Researcher: The target is an HxlR family transcriptional regulator: MKNFHHAENCPIRDILSRLSSKWAMLILITLDANEVMRFNDLQKSIGDISQRMLSVTLRTLEADGLIGRKAYPEIPPRVEYSLTPRGLSLIPYLEGLVGWALANMPQIMNEREEKVV

The starting design is a minibinder: DVDAIARAIALYRVIKSLRKDRAEAFAALARDDEEGKEEFKALVRRYVRRLMESSPGARDIIEENPGLEEEIVERVYSDYVAALERRLERENQ

Backbone model:
Amino acid sequence: MKNFHHAENCPIRDILSRLSSKWAMLILITLDANEVMRFNDLQKSIGDISQRMLSVTLRTLEADGLIGRKAYPEIPPRVEYSLTPRGLSLIPYLEGLVGWALANMPQIMNEREEKVV
Amino acid sequence: DVDAIARAIALYRVIKSLRKDRAEAFAALARDDEEGKEEFKALVRRYVRRLMESSPGARDIIEENPGLEEEIVERVYSDYVAALERRLERENQ
Repeated sequence: MKNFHHAENCPIRDILSRLSSKWAMLILITLDANEVMRFNDLQKSIGDISQRMLSVTLRTLEADGLIGRKAYPEIPPRVEYSLTPRGLSLIPYLEGLVGWALANMPQIMNEREEKVV
Repeated sequence: DVDAIARAIALYRVIKSLRKDRAEAFAALARDDEEGKEEFKALVRRYVRRLMESSPGARDIIEENPGLEEEIVERVYSDYVAALERRLERENQ
């Protein structure tokens, strides 16, 4: 799916493509809510994400500069995740989508059920 | 899949709102006994009720999924216990 032009990797398309996974959005809002979390805490809080999917998604979000990873010099090492300033700047837009979904979900679900009849 | 998103949204809204009483929440957990645990959970349930009162969509999610309210309470508890542990670890460094 590579573009034919040099500007094919515009930031908006790249962000939307990677956020197409529900897991990216869920990790970001979970870190916004809890500020700092360890890997196992994130997995428990989200609930339905596999360890492999969480690991892959965290690496992607870190590579995009949306989250930070910090290892503390302990035995065993303590690793924590948090939003970067860039990640924090994305949160208002995610909140908008969540709010829209909550406001419209009852009507959308009712209308879908009526179409089946 | 839709249920996972709905649960995560409800959980997110409860945790974010609970920030208003974060000090009370950590004080309850710091008691490290059953009374403190029940005080914490009562506080979380109060915020679940506020969410349901203010958001028909969230109310629908919670009412359509038996056990979800208690699941939210338990997940918030687990998240706060983990946060308290990190806070204490920083104070000892």

Where does it sit?

Modeller: Binder helix 1 lies across a helical face of the target, where nonpolar Leu26, Ile29, Val98 and Leu102 are bordered by acidic Asp32 and Glu95. Binder helix 4 runs past the target's Asn34, Asp41 and Ser45 toward Arg38 and Arg78. All structures and outcomes here are computed predictions, not measurements.

Researcher: The first mutant changes the binder's alanine 82 to arginine, in helix 4. The alanine only grazes the target's Asp41.

Modeller: It ranks worse than the start. The arginine forms a salt bridge with Asp41, but binder Ala4, Arg75 and Gln93 lose contacts, which may outweigh the new charge pair.

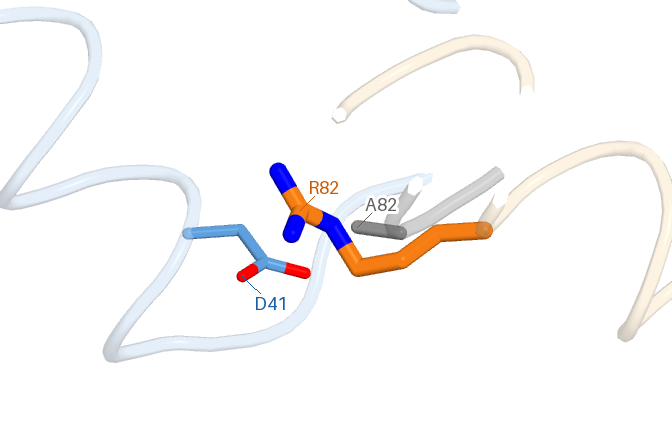
Alanine 82 to arginine beside Asp41, with the old side chain gray, the new one orange and target residues blue. Here and below, any dashes link polar atoms that lie close in one sampled model; the text goes by what most predictions agree on, which may be fewer bonds.

Researcher: What about leucine 11 to valine, serine 55 to arginine and aspartate 79 to tyrosine together? Leu11 brushes the target's Ser45, loop residue Ser55 brushes its Leu102, and Asp79 hydrogen-bonds to its Asn34 and Ser45.

Modeller: That is computed to be unfavorable, and no reliable pose emerges. Tyrosine may be too bulky for the aspartate's polar niche, but the three changes cannot be separated.

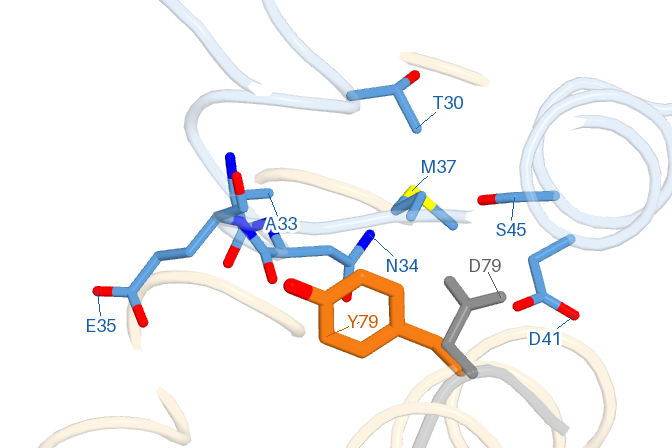
Aspartate 79 to tyrosine, overlaid on the earlier pose near target Asn34, Asp41 and Ser45.

Researcher: And isoleucine 9 to valine, arginine 75 to tyrosine and aspartate 79 to leucine? Ile9 rests on the target's Val98 and Leu102, while Arg75, near Asp79, hydrogen-bonds to the target backbone at Ser45 and Ile46.

Modeller: This mutant ranks far worse, and its placement is uncertain. It trims a hydrophobic contact and replaces two hydrogen-bonding side chains, any of which could matter.

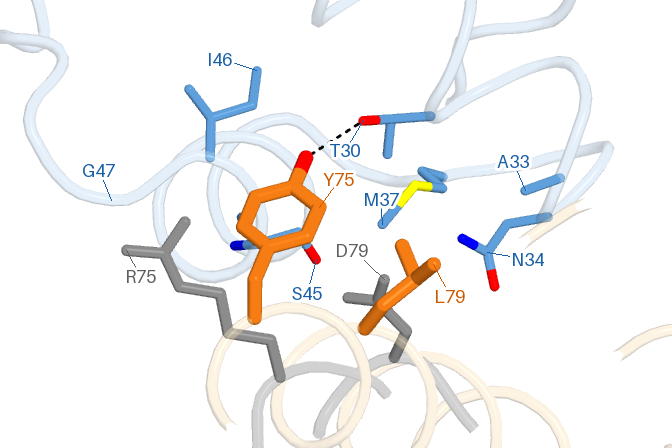
Arginine 75 to tyrosine and aspartate 79 to leucine, near target Asn34, Ser45 and Ile46.

Researcher: Take tyrosine 12 to alanine with arginine 19 to phenylalanine, both in helix 1. Tyr12 lies against the target's Ile29 and Ala33 and hydrogen-bonds to its Asp32 and Glu95. Arg19 bonds to the backbone of Asp32 and Ala33.

Modeller: The pair is predicted to bind far worse, with no dependable pose. Alanine cannot replace the ring or its hydroxyl, and phenylalanine's side chain cannot donate hydrogen bonds, so either loss could be responsible.

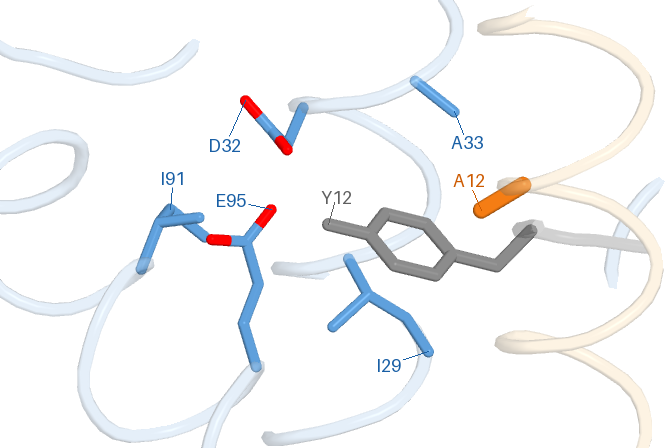
Tyrosine 12 to alanine, overlaid on the earlier pose by target Ile29, Asp32 and Glu95.

Researcher: How does glutamine 93 to tyrosine fare? This terminal residue hydrogen-bonds to the target's Glu74.

Modeller: It is predicted to be deleterious. The tyrosine finds no lasting partner, and binder Ala4 slips off the target's Asp48. A polar contact seems to be given up for nothing.

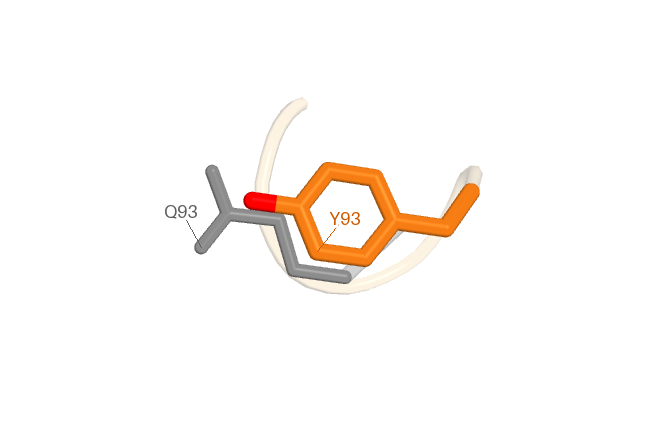
Glutamine 93 to tyrosine, with the old binder overlaid on the new pose and no target residue close enough to draw.

Researcher: What of alanine 4 to valine? It sits early in helix 1, against the target's Asp48.

Modeller: Valine is predicted to bind better, making this the best design so far. It keeps Asp48 and also reaches the target's Trp23, probably covering nonpolar surface that a methyl group leaves open.

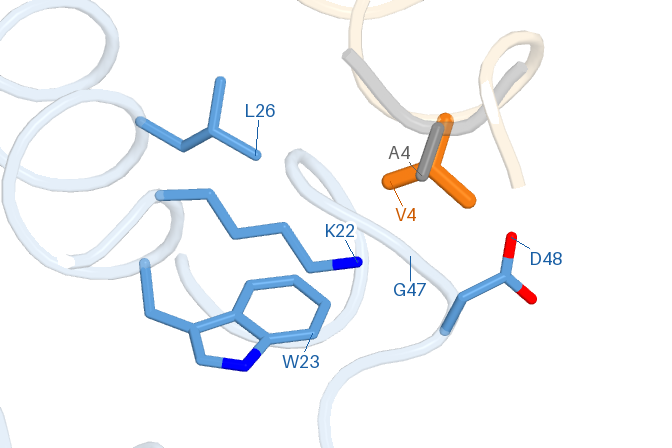
Alanine 4 to valine near target Trp23 and Asp48.

Researcher: On that design, consider isoleucine 15 to valine with lysine 16 to arginine. Both touch the target's Ala33, and Lys16 forms salt bridges with its Asp32 and Glu95.

Modeller: Together they rank worse. Valine still meets Ala33, but arginine pairs only with Glu95, and binder Asp79 loses its bond to the target's Asn34. Lysine may fit between the acids better, though the valine could contribute.

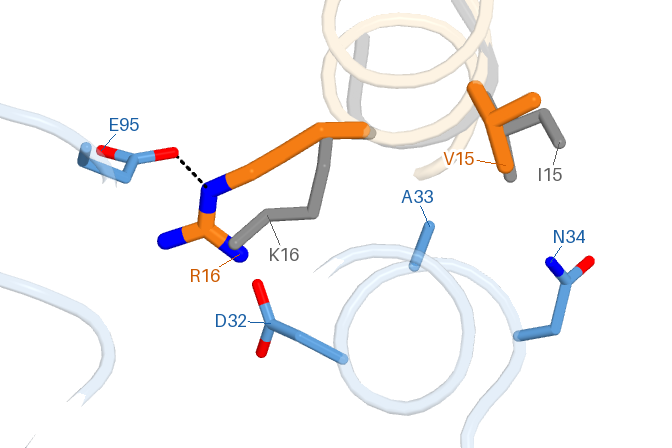
Lysine 16 to arginine and isoleucine 15 to valine, by target Asp32, Ala33 and Glu95.

Researcher: And valine 4 to isoleucine, where the valine contacts the target's Trp23 and Asp48?

Modeller: That is predicted to be neutral, so valine stays. Isoleucine touches the same residues, suggesting that the extra carbon has little left to cover.

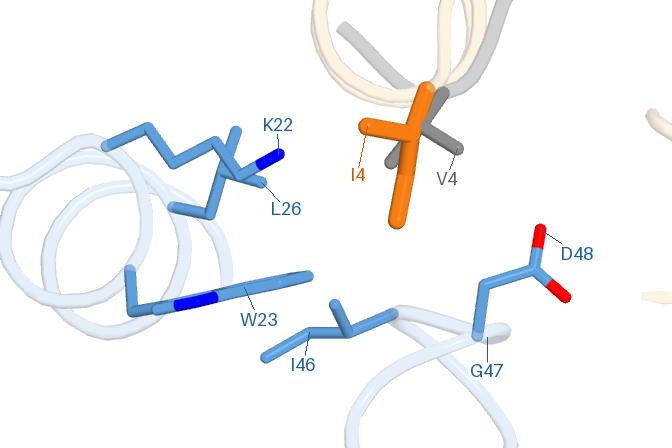
Valine 4 to isoleucine beside target Trp23 and Asp48.

Researcher: In helix 3, what does glycine 57 to isoleucine do? The glycine skims the target's Leu102, Met105 and Pro106.

Modeller: The change is computed to be unfavorable. Isoleucine meets the target's Gly99 and the binder shifts. Helix 1 gains contacts with Val98 and Leu102, but binder Val4 and Arg7 let go of Asp48, and Val4 leaves Trp23. The original pose probably lacks room for a branched side chain here.

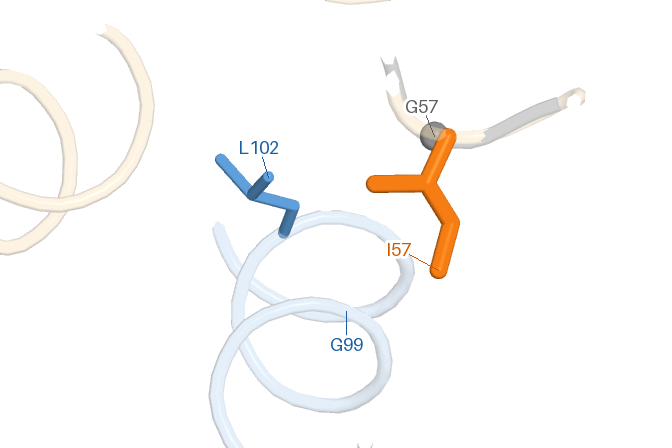
Isoleucine replacing glycine 57 near target Gly99 and Leu102, with the old binder overlaid on the new pose.

Researcher: Another mutant combines isoleucine 9 to threonine, isoleucine 72 to leucine and leucine 84 to valine. Ile9 covers the target's Val98 and Leu102; the other two, in helix 4, make no consistent target contact.

Modeller: It ranks far worse and has no trustworthy pose. A hydroxyl facing that hydrophobic patch is a plausible cause, but the helix 4 changes might disturb the binder's own packing.

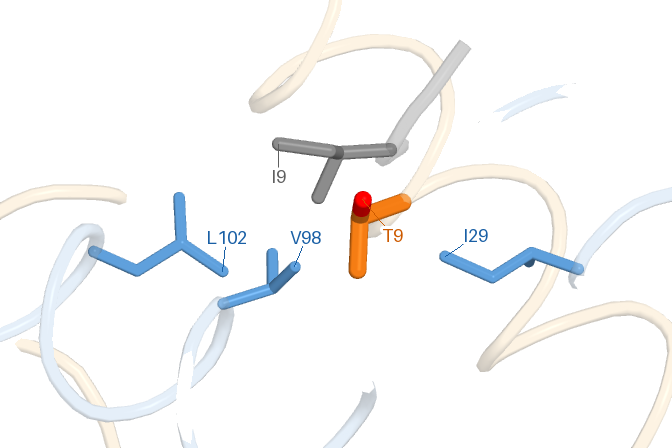
Isoleucine 9 to threonine facing target Ile29, Val98 and Leu102.

Researcher: What about lysine 16 to tyrosine alone, at the salt bridges with the target's Asp32 and Glu95?

Modeller: Tyrosine is predicted to be strongly deleterious, leaving the pose unresolved. The likely reason is that two neighboring carboxylates lose their positive partner and face a bulky ring instead.

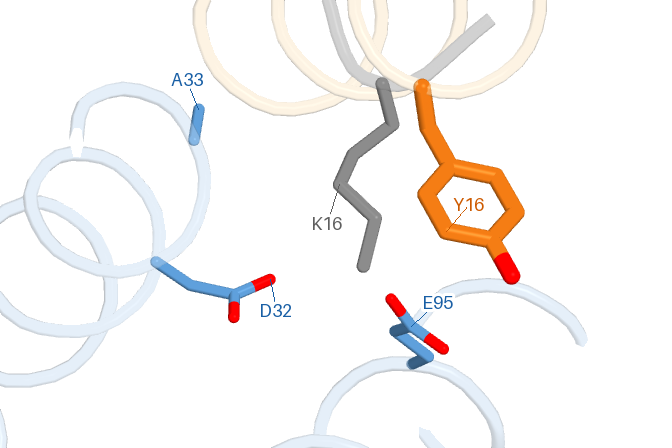
Lysine 16 to tyrosine by target Asp32, Ala33 and Glu95.

Researcher: In helix 4, Arg86 hydrogen-bonds to the backbone of the target's Val36 and forms a salt bridge with its Asp41. How does arginine 86 to glutamine do?

Modeller: It ranks about the same and is not kept. Glutamine only brushes that area, so the arginine's bonds apparently add little overall, perhaps because water competes for them.

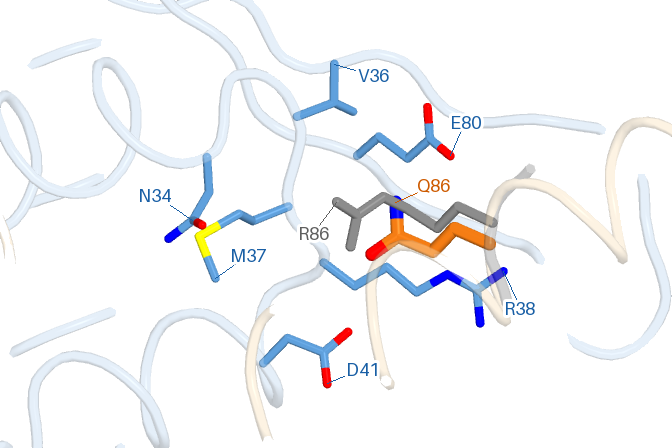
Arginine 86 to glutamine near target Val36, Arg38 and Asp41.

Researcher: And arginine 86 to lysine, starting from those same contacts?

Modeller: Lysine is predicted to bind worse. It keeps the Val36 bond, misses Asp41 and lies against the target's Arg38, while binder Asp79 loses Asn34. Glutamine also lacks the salt bridge, so that alone is no explanation. A positive charge near Arg38 may be the cost.

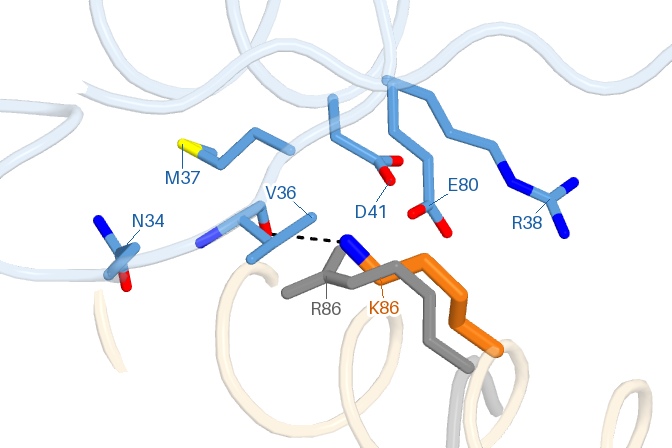
Arginine 86 to lysine near target Val36, Arg38 and Asp41.

Researcher: What happens with leucine 11 to glutamine? The leucine makes only glancing contact with the target's Ser45.

Modeller: This is computed to be favorable and becomes the best design so far. Glutamine hydrogen-bonds to both the side chain and backbone of Ser45. Binder Arg7 also bonds to that backbone, giving up its salt bridge with Asp48. An amide seems to suit this polar spot better than a hydrocarbon.

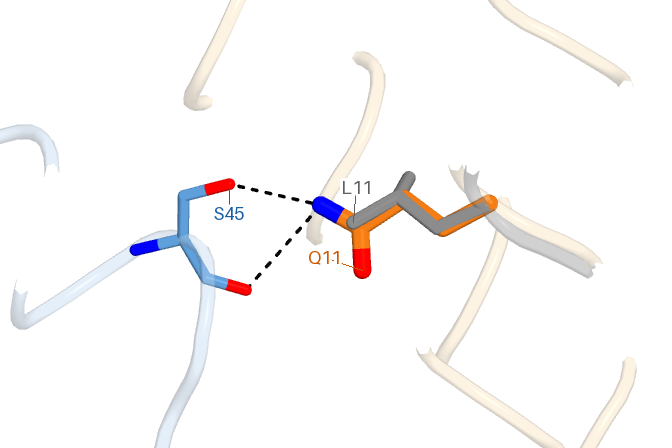
Leucine 11 to glutamine beside target Ser45.

Researcher: With that in place, consider alanine 8 to valine and aspartate 60 to arginine. Ala8 touches the target's Leu26, and Asp60, in helix 3, just reaches its Pro106.

Modeller: The mutant ranks better, and both changes carry forward. Valine now meets the target's Ile29 and Ile46 as well as Leu26. Arginine lies along its Met105 and Met109, hydrogen-bonds to Asn110 and the Pro106 backbone, and pairs with Glu113. Binder Arg7 returns to Asp48. Fuller packing and a longer, oppositely charged side chain could each help, but neither is tested alone.

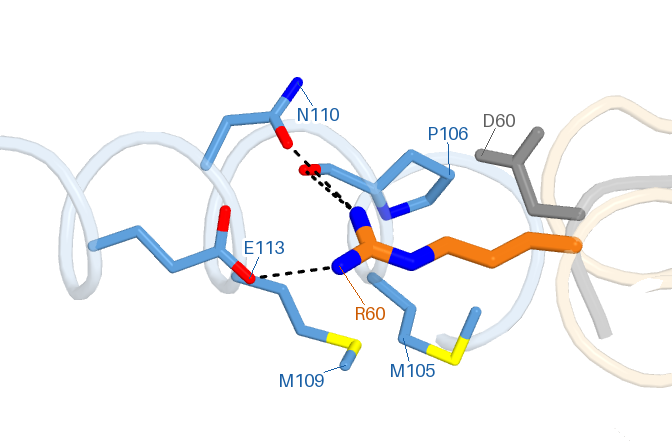
Aspartate 60 to arginine near target Met105, Pro106, Met109, Asn110 and Glu113.

Researcher: How about arginine 19 to lysine? Here the arginine bonds to the target backbone at Asp32 and Ala33 and pairs with Glu35.

Modeller: The swap is predicted to be neutral, and arginine remains. Lysine makes only faint contact with those residues, so the specific bonds look dispensable, at least while the charge is retained.

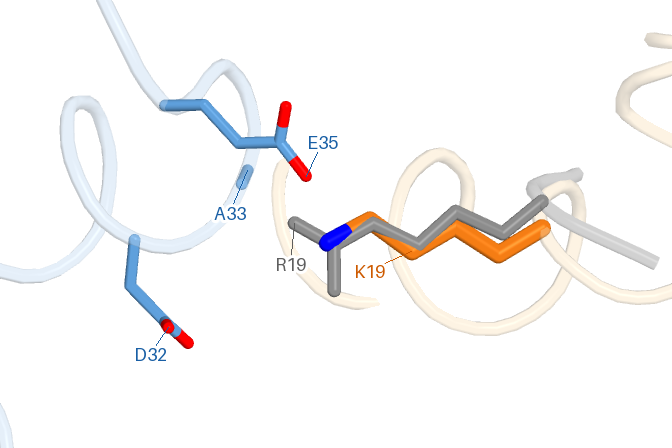
Arginine 19 to lysine by target Asp32, Ala33 and Glu35.

Researcher: And arginine 90 to glutamate, late in helix 4? Arg90 pairs with the target's Glu80 but sits close to its Arg78.

Modeller: The ranking hardly moves, so the change is dropped. Glutamate now sits near the like-charged Glu80, and binder Ser78 gains a hydrogen bond to the target's Lys44. With both charges nearby, one repulsion probably replaces another.

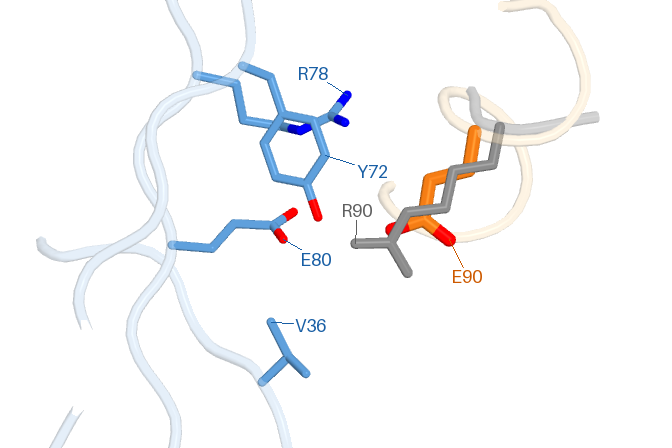
Arginine 90 to glutamate near target Arg78 and Glu80.

Researcher: What about lysine 16 to phenylalanine? The lysine still bridges the target's Asp32 and Glu95.

Modeller: Phenylalanine is predicted to bind far worse. It holds no stable contact with the target. As with tyrosine, an uncharged ring seems a poor substitute for an amine between two acids.

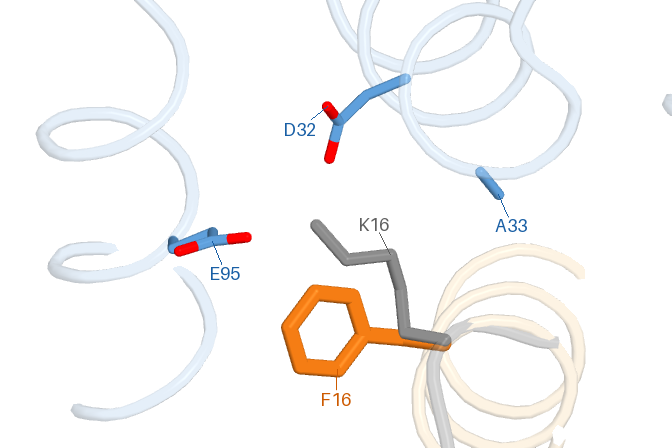
Lysine 16 to phenylalanine by target Asp32, Ala33 and Glu95.

Researcher: Consider isoleucine 5 to threonine, isoleucine 15 to threonine and proline 56 to glutamate. Ile5 leans on the target's Lys22, Ile15 on its Ala33, and Pro56, in helix 3, grazes its Pro106.

Modeller: The combination is predicted to be beneficial and is kept. Thr5 only skims the target, Thr15 retains Ala33, and Glu56 settles against Pro106. Binder Lys16 and Arg19 gain packing against Ala33, and Arg7 regains the Ser45 backbone, though Asp79 loses its hydrogen bond to Asn34. These modest shifts do not clearly explain the gain or single out a change.

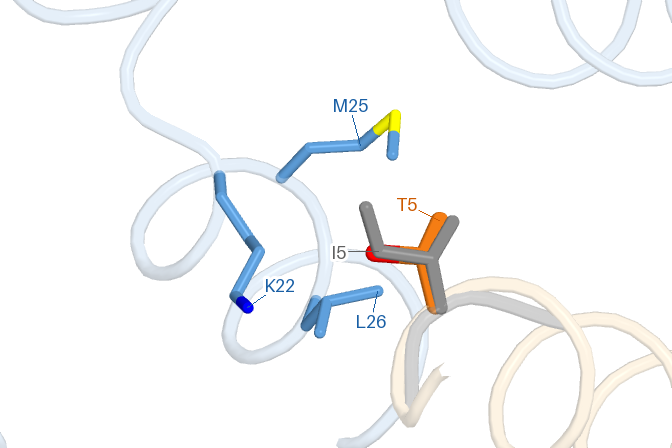
Isoleucine 5 to threonine near target Lys22, Met25 and Leu26.

Researcher: Which design is best overall?

Modeller: That last one, which ranks far better than the start and has a confidently predicted interface. It carries Val4, Thr5, Val8, Gln11, Thr15, Glu56 and Arg60.

Its sequence is: DVDVTARVIAQYRVTKSLRKDRAEAFAALARDDEEGKEEFKALVRRYVRRLMESSEGARRIIEENPGLEEEIVERVYSDYVAALERRLERENQ

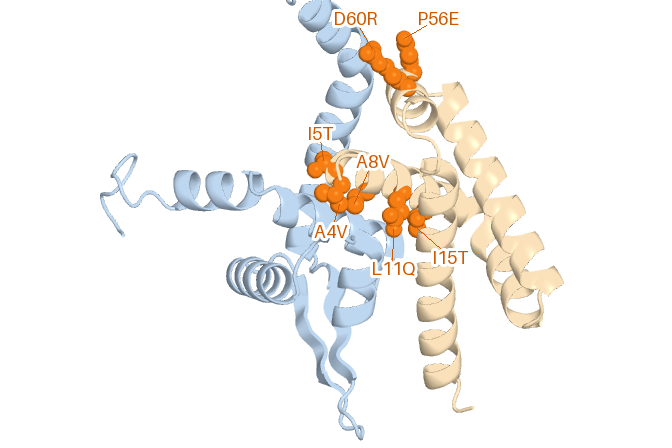
The final complex, with the target pale blue, the binder pale orange and side chains that differ from the start as orange spheres.

Researcher: So what does this target want from a binder?

Modeller: The predictions favor an interface carried mainly by helix 1. The clearest preferences are lysine at binder position 16 between the target's Asp32 and Glu95, valine or isoleucine at 4 against Trp23, and glutamine at 11 to hydrogen-bond with Ser45.

Other preferences rest on combined changes. They point to keeping binder Ile9 on the target's Val98 and Leu102, Tyr12 across Ile29 and the acidic pair, and the polar Arg75 and Asp79 near Ser45. They also support valine at 8 against Leu26, Ile29 and Ile46, and arginine at 60 reaching Glu113.

The predictions disfavor aromatic rings at binder positions 16 and 93, a branched side chain at 57, arginine at 82 and lysine at 86. Lysine at 19, glutamine at 86 and glutamate at 90 make little difference. A salt bridge alone guarantees nothing here, and the favored changes tend to add packing or hydrogen bonds while leaving helix 1 in place.